Biochemist: The target is a predicted ester cyclase from Pseudonocardiaceae: MTSDSDLALRYVDYLVGGDESILEEAFAPDFLDHVSGRSGTEMMRVVRGWLERSFADLTYDVHAVTTGDGVVMIWFSSSGRHIGSEFPQFAGREPTGRRIVAEAVHVFRVRDGKLAEHWAVRDDLGVLRQLEGGEAPGDRPRRSG

The starting minibinder is: MKLTPKQTKKVLKILKEKHPDIYYLVTKYDVDSLDDEELKIQAKNLEILQELMPEIFEEILKQ

Here is the predicted structure of the unmutated complex.
Amino acid sequence: MTSDSDLALRYVDYLVGGDESILEEAFAPDFLDHVSGRSGTEMMRVVRGWLERSFADLTYDVHAVTTGDGVVMIWFSSSGRHIGSEFPQFAGREPTGRRIVAEAVHVFRVRDGKLAEHWAVRDDLGVLRQLEGGEAPGDRPRRSG
Amino acid sequence: MKLTPKQTKKVLKILKEKHPDIYYLVTKYDVDSLDDEELKIQAKNLEILQELMPEIFEEILKQ
């Protein structure tokens, strides 16, 4: 039996690793993304494509997973080298080559053992500041180079 | 709900006072350090919060 926590971890695994079986096994066919307003699992492929074309050498670090009442929340950071700007909120920016750290909290409603709905709170401001040569407050004590 | 930068700053200040744990989930920045463009970015997170926790948002809007 796949727990709600396992489902949230599989979401992160799909984004970073691209295993297509996750979309069939862990996502409802009518998965609703409240951030984009889109329905279906095709949006997950679109986001995965943006990641692949925008960030190289992706890694992630899960900070917390919390579940209850058919809801699961996962707080994680991802890190990647900025090679493109395919996400709409970053569009038009030249690749910087810098390793960028993006922090987000993702919330899901689980229905019938699958991810059914998605919300996200993302530190897009922190990403933009890193792309423009700035630093996120308090979260980057060191940089290589 | 679409917030102006002034409204966003007001909501964030109330959120920090009343619900600091939620505040730090939606932003980790000093609200007084953000310009209008940066506040528009943070307002998108507040729109999500309103969907997730409407009762907290209703409480804030009574301020």

Structural biologist: All structures and effects here come from comparing computed models of the interface, not from measurements.

Biochemist: What do the binder mutations V26Y, Y29F and N45H do?

Structural biologist: V26 grazes target V121. Y29 rests on target D123 and L125, hydrogen-bonding to D123 and the G126 backbone. N45 sits against target V121 and bonds to the R122 backbone. Computed binding goes down sharply, leaving no reliable pose. Lost hydrogen bonds or added bulk could be responsible.

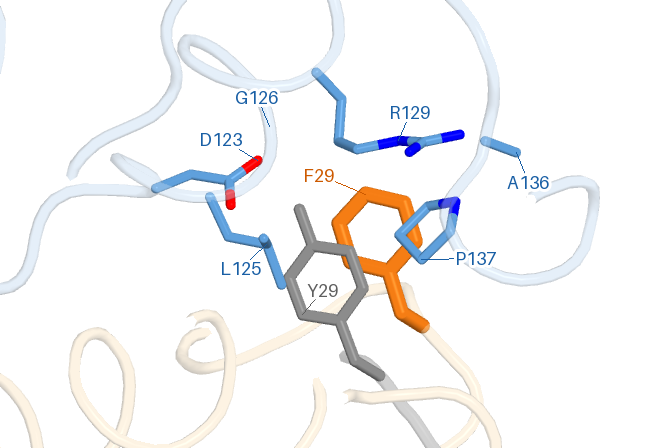
Y29F near target D123, L125 and G126, with the old side chain gray, the new one orange and target residues blue. In every panel, a dashed line is a polar contact in that particular model; a bond that most other predictions lack is treated as absent in the text.

Biochemist: What about K28S, I48K and E51Q?

Structural biologist: K28 forms salt bridges with target E103 and D123, I48 lies against target V35 and W119, and E51 brushes target H34 and W119. The predicted effect is strongly negative. The binder shifts, with S28 hydrogen-bonding to target D123 and Q51 to the target H34 backbone. K48 makes only glancing contact, suggesting that charge suits this hydrophobic patch poorly.

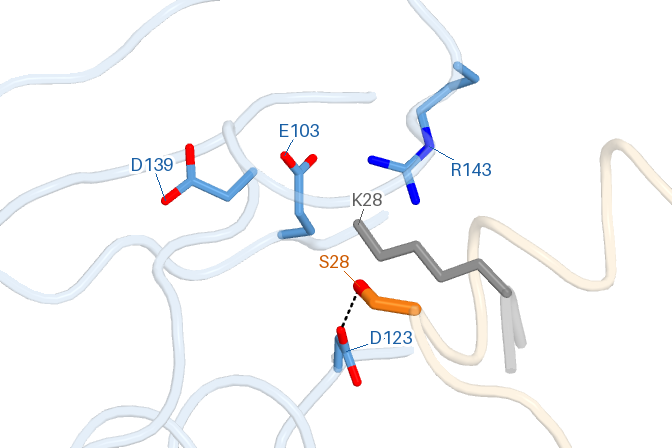
K28S beside target E103 and D123.

Biochemist: And K28Q, Y29L and Q42S?

Structural biologist: Loop residues K28 and Y29 both hold target D123, while Q42 skims target L125. This mutant is expected to be a much weaker binder. Its placement is uncertain, perhaps because neighboring polar contacts disappear together.

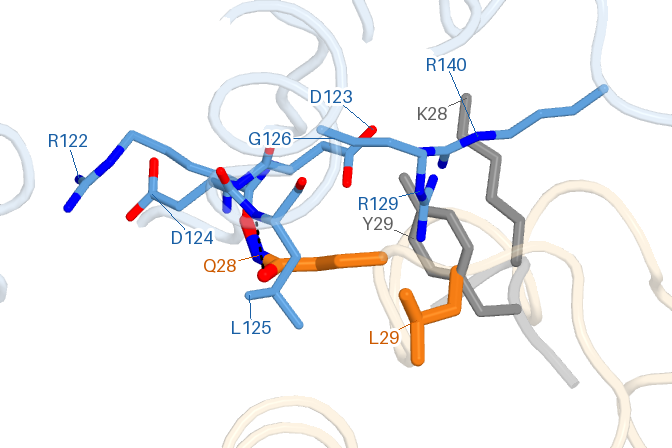
Y29L and K28Q near target D123, L125 and G126.

Biochemist: How do E38D, I56M and E58K fare?

Structural biologist: E38, in helix 3, touches target L125 and forms a salt bridge with R129. I56 and E58, in helix 4, make no lasting contact. Computed binding goes up, and this mutant replaces the start as the incumbent. D38 keeps both interactions, though K28 loses its bridge to target D123. The shorter acid may hold its partner with less flexibility, but the contacts don't explain the gain or single out a mutation.

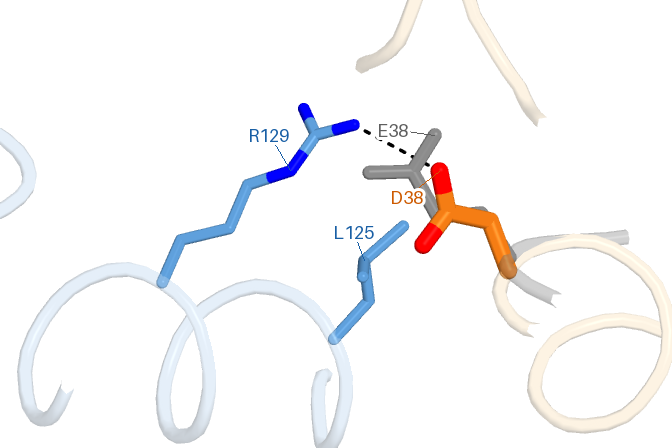
E38D beside target L125 and R129.

Biochemist: On that background, what about T4N, V11A and H19Y?

Structural biologist: None of these positions steadily touches the target. The predicted effect is negative. Y29 trades its hydrogen bond to the target G126 backbone for packing. Trimming V11 in helix 1 might loosen the binder's fold, but the cause is unclear.

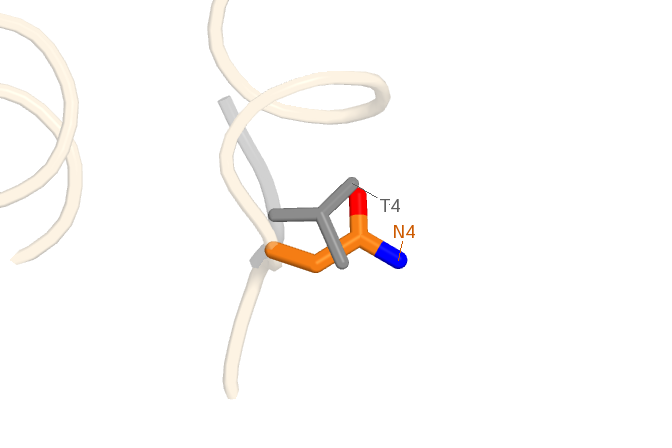
T4N, with no target residue close enough to draw.

Biochemist: What happens with L25E, L34Q and N45F?

Structural biologist: L25 lightly touches target V105 and V121, L34 grazes target L125 and R129, and N45 bonds to the target R122 backbone. Computed binding drops steeply, and no convincing pose emerges. Phenylalanine cannot supply that hydrogen bond, and making both leucines polar may add to the cost.

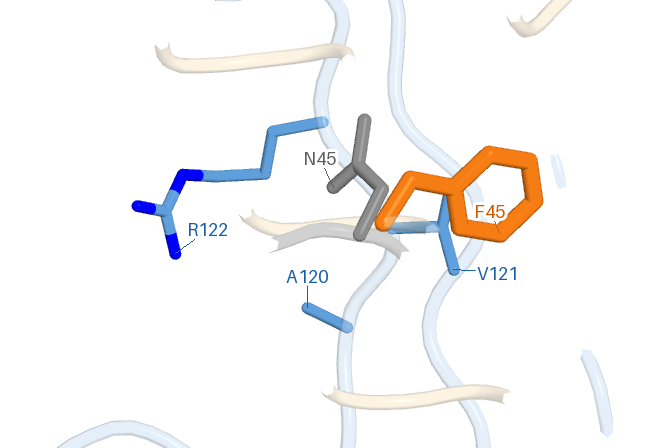
N45F overlaid on the incumbent's pose, near target A120, V121 and R122.

Biochemist: And Y29F, N45D and E51K?

Structural biologist: In the incumbent, Y29 hydrogen-bonds to target D123 and G126, N45 to target R122, and E51 to target W119. A far weaker binder is expected, with no dependable pose. Aspartate matches asparagine's size but lacks its hydrogen-bond donor, which may matter against a backbone. The other mutations also remove bonding groups.

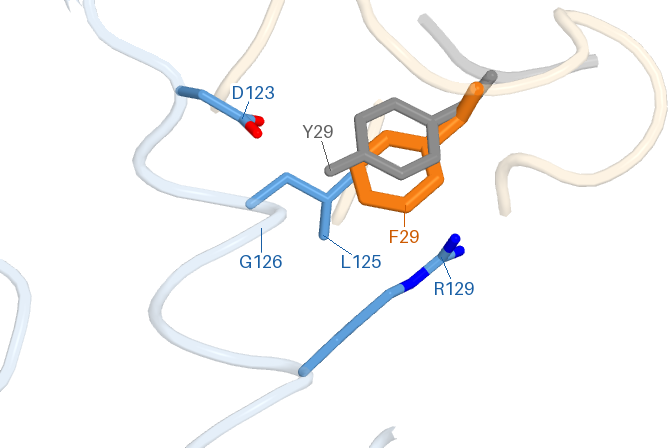
Y29F overlaid on the incumbent's pose, near target D123, L125, G126 and R129.

Biochemist: What comes of D38Y, Q42L and N45W?

Structural biologist: Along helix 3, D38 pairs with target R129, Q42 leans on target L125, and N45 meets target V121 and R122. The predicted effect is large and negative. The binder cannot be placed reliably, plausibly because bulky rings crowd this face while removing the salt bridge and the amide.

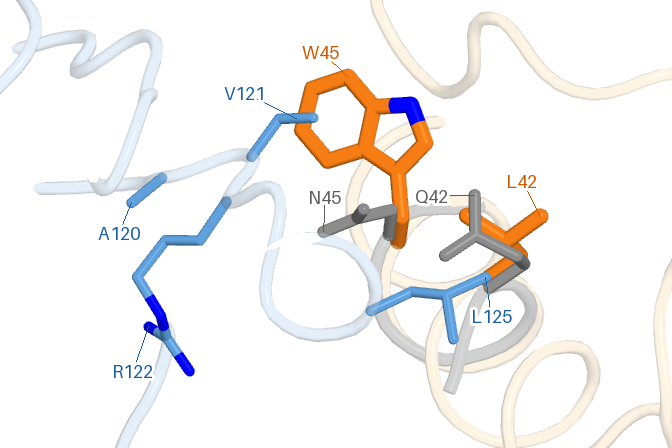
N45W and Q42L overlaid on the incumbent's pose, near target V121, R122 and L125.

Biochemist: How about L34K, I48E and E51K?

Structural biologist: L34 brushes target L125 and R129, I48 covers target V35 and W119, and E51 bonds to that tryptophan. Computed binding falls a long way, without a trustworthy pose. As with lysine earlier, a charge at binder position 48 is probably costly to bury.

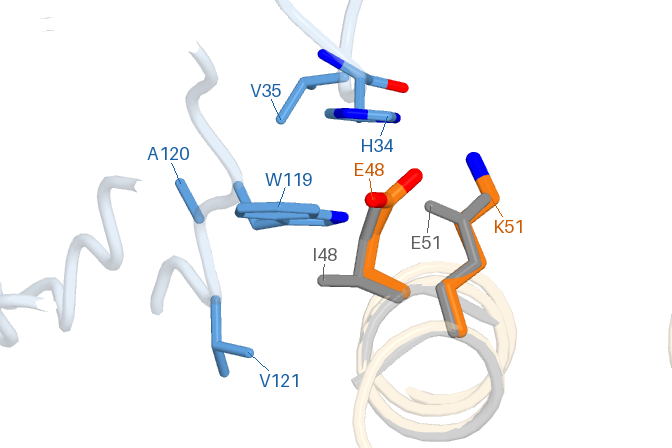
I48E and E51K overlaid on the incumbent's pose, near target H34, V35 and W119.

Biochemist: What do Y29F, D38S and I41F give?

Structural biologist: Y29 bonds to target D123 and G126, D38 pairs with target R129, and I41 nestles against target D124, L125 and L128. This mutant is expected to bind much more weakly. F29 still packs but loses the hydrogen bonds, S38 offers R129 a hydrogen bond in place of the salt bridge, and F41 keeps the same neighbors. Weaker polar anchoring is a likely cause, though F41's bulk could contribute.

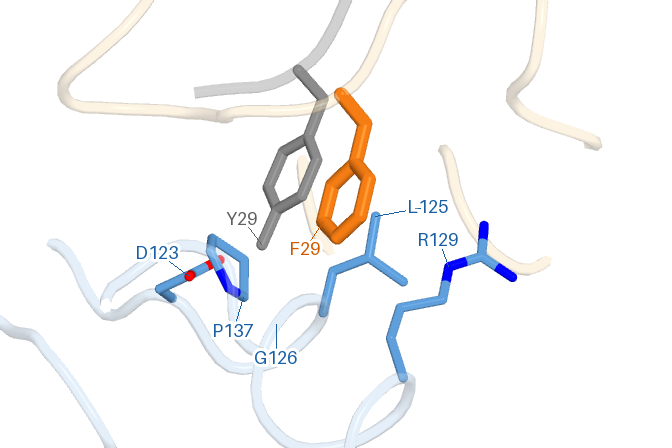
Y29F beside target D123, L125, G126 and R129.

Biochemist: And K28R, Y29K and D38L?

Structural biologist: K28 pairs with target E103, while Y29 and D38 both contact target L125 and R129. The predicted effect is heavily negative, and no pose is well defined. Removing an acid and adding a lysine near the target's arginine may turn attraction into repulsion.

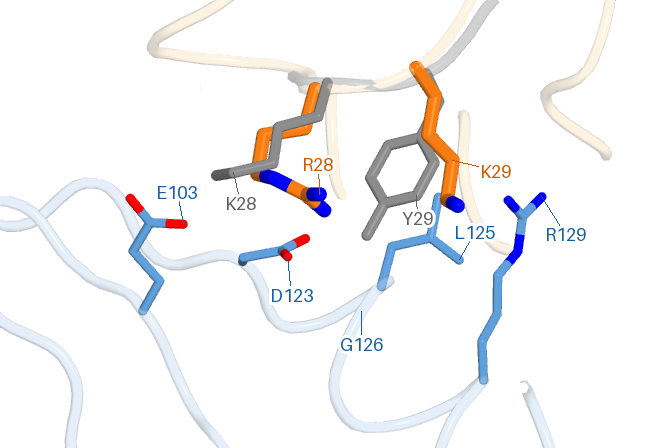
K28R and Y29K overlaid on the incumbent's pose, near target E103, D123 and R129.

Biochemist: What about L3I, Q42P and I48V?

Structural biologist: L3 has no stable contact, Q42 touches target L125, and I48 spans target V35 and W119. Computed binding goes down. V48 reaches only W119, P42 loses L125, and I41 loses target L128. Valine seems too short, and proline may distort helix 3.

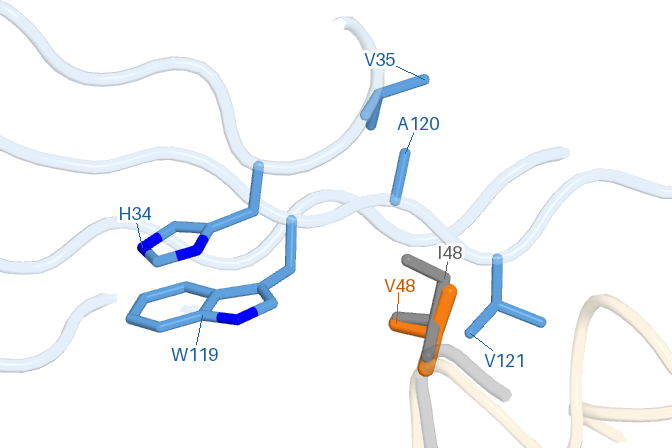
I48V beside target V35 and W119.

Biochemist: How do Y29L, I41Q and E51R turn out?

Structural biologist: Y29 and I41 both press against target L125, and E51 bonds to target W119. The expectation is a much weaker binder, with no credible pose. Losing the ring and making position 41 polar probably undermines the packing around that target leucine.

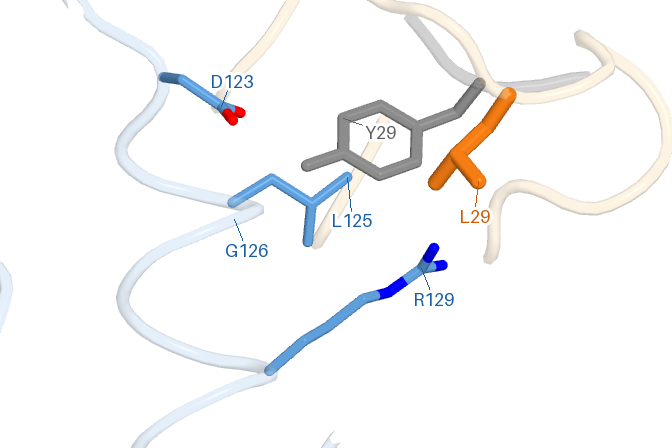
Y29L overlaid on the incumbent's pose, near target D123, L125 and R129.

Biochemist: Suppose Y29L comes with E51S and L52F?

Structural biologist: Y29 and E51 start with those same contacts, and L52 rests on target V107 and W119. Here the predicted effect is negative. L29 touches target L125 and P137 without hydrogen bonds, S51 still bonds to W119, and F52 additionally reaches target V71. The extra packing apparently fails to make up for the tyrosine.

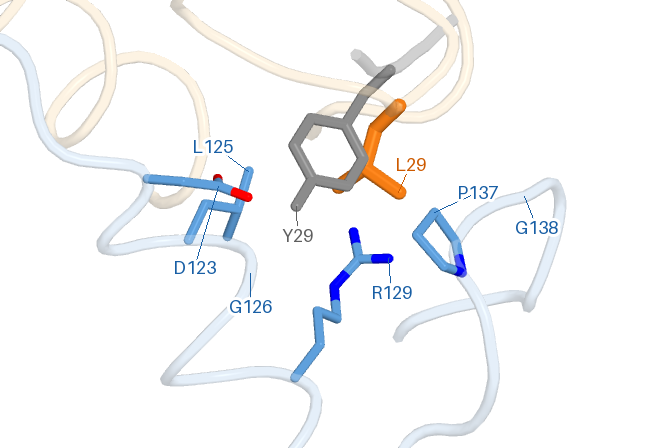
Y29L beside target D123, L125 and P137.

Biochemist: And L25A, N45A and E51K?

Structural biologist: L25 skims target V105 and V121, N45 bonds to the target R122 backbone, and E51 to target W119. Computed binding goes far down, leaving the pose unresolved. Small and large replacements for N45 now share this result, suggesting that its amide matters, although it never changes alone.

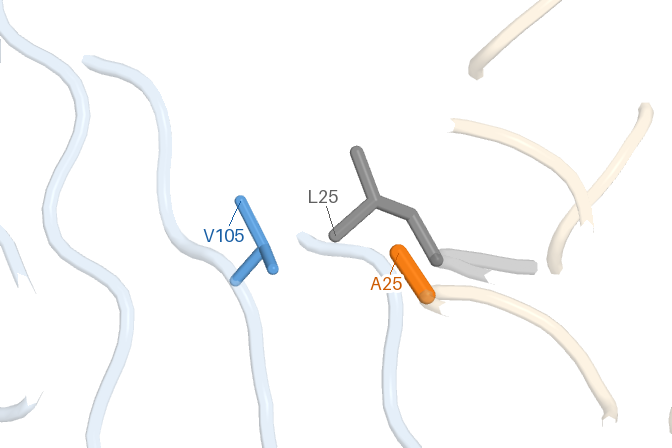
L25A overlaid on the incumbent's pose, near target V105.

Biochemist: What follows from Y29N, E51D and L52F?

Structural biologist: Y29 lies across target D123, L125 and R129, while E51 and L52 share target W119. This is expected to be a weaker binder. N29 hydrogen-bonds to R129 but loses the ring's packing, D51 bonds to target H34 and W119, and F52 again reaches target V71. The missing tyrosine may outweigh these additions.

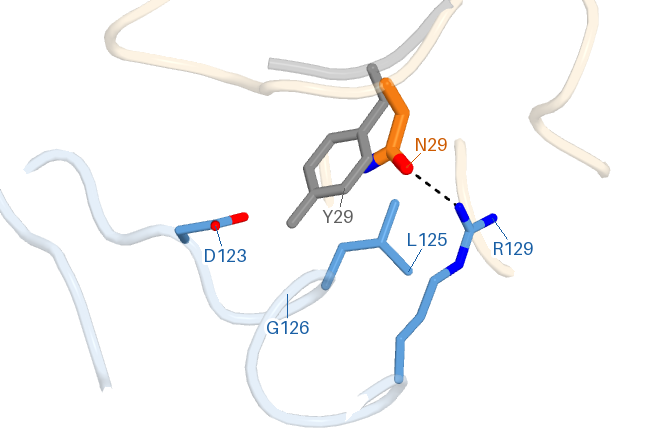
Y29N beside target D123, L125 and R129.

Biochemist: How about D38T, E51S and L52V?

Structural biologist: D38 pairs with target R129, E51 bonds to target W119, and L52 contacts target V107 and W119. The predicted effect is severely negative, with no firm placement. Losing the salt bridge while shortening the other side chains may loosen both ends of helix 3.

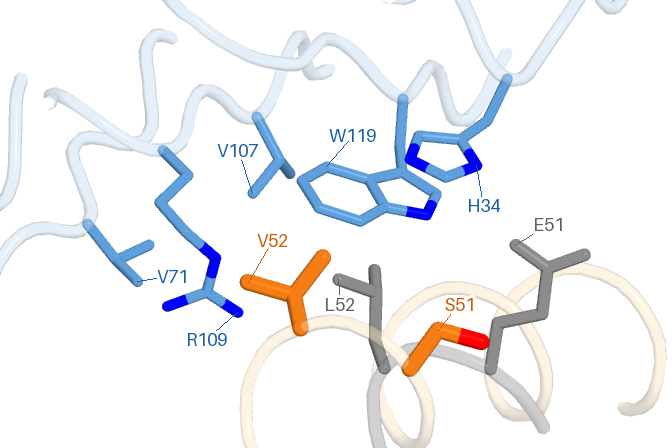
L52V and E51S near target H34, V107 and W119.

Biochemist: And T4N, S33E and L34M?

Structural biologist: T4 makes no steady contact. Loop residues S33 and L34 graze target R129, and L34 also brushes target L125. Computed binding goes up, making this the incumbent. E33 makes a backbone hydrogen bond to R129, M34 settles against L125, and binder L25 gains packing on target W75 and V105. Meanwhile K28 loses its bridge to target E103, I41 loses target L128, and Y29 swaps its bond to target G126 for packing. A better-seated loop is a plausible reason, though no mutation is isolated.

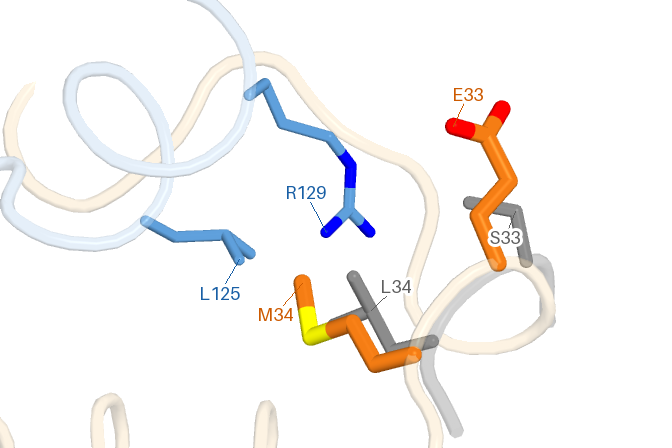
S33E and L34M beside target L125 and R129.

Biochemist: Which design comes out best overall?

Structural biologist: This incumbent, which carries T4N, S33E, L34M, E38D, I56M and E58K and is expected to be a stronger binder than the start: MKLNPKQTKKVLKILKEKHPDIYYLVTKYDVDEMDDEDLKIQAKNLEILQELMPEMFKEILKQ

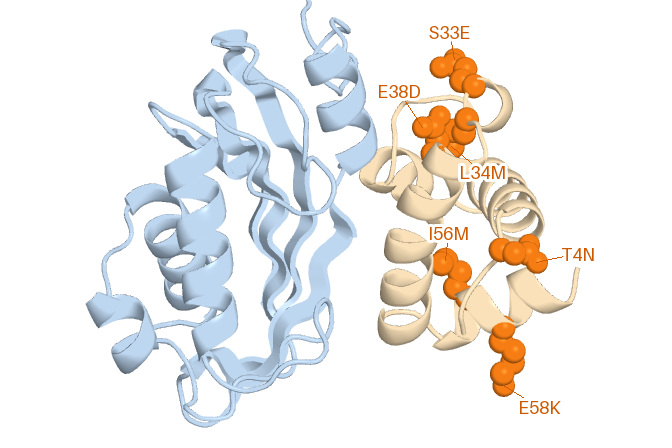
The final complex, with the target pale blue, the binder pale orange and side chains that differ from the start as orange spheres.

Biochemist: So what does this target want from a binder?

Structural biologist: The predictions favor a helix with hydrophobic packing between polar anchors, although grouped mutations leave each preference an inference. On the binder, that means an acid at 38 for target R129, isoleucine at 41 against target L125, and asparagine at 45 for the target R122 backbone. Around target V35, V107 and W119, they favor isoleucine at 48, a hydrogen-bond acceptor such as glutamate at 51, and leucine at 52. Outside that helix, they favor L25 against target W75 and V105, with Y29, E33 and M34 around target L125 and R129.

They disfavor replacing binder N45 or Y29, removing the acid at 38, charging or shortening 48, putting a positive charge at 51, or introducing proline into helix 3.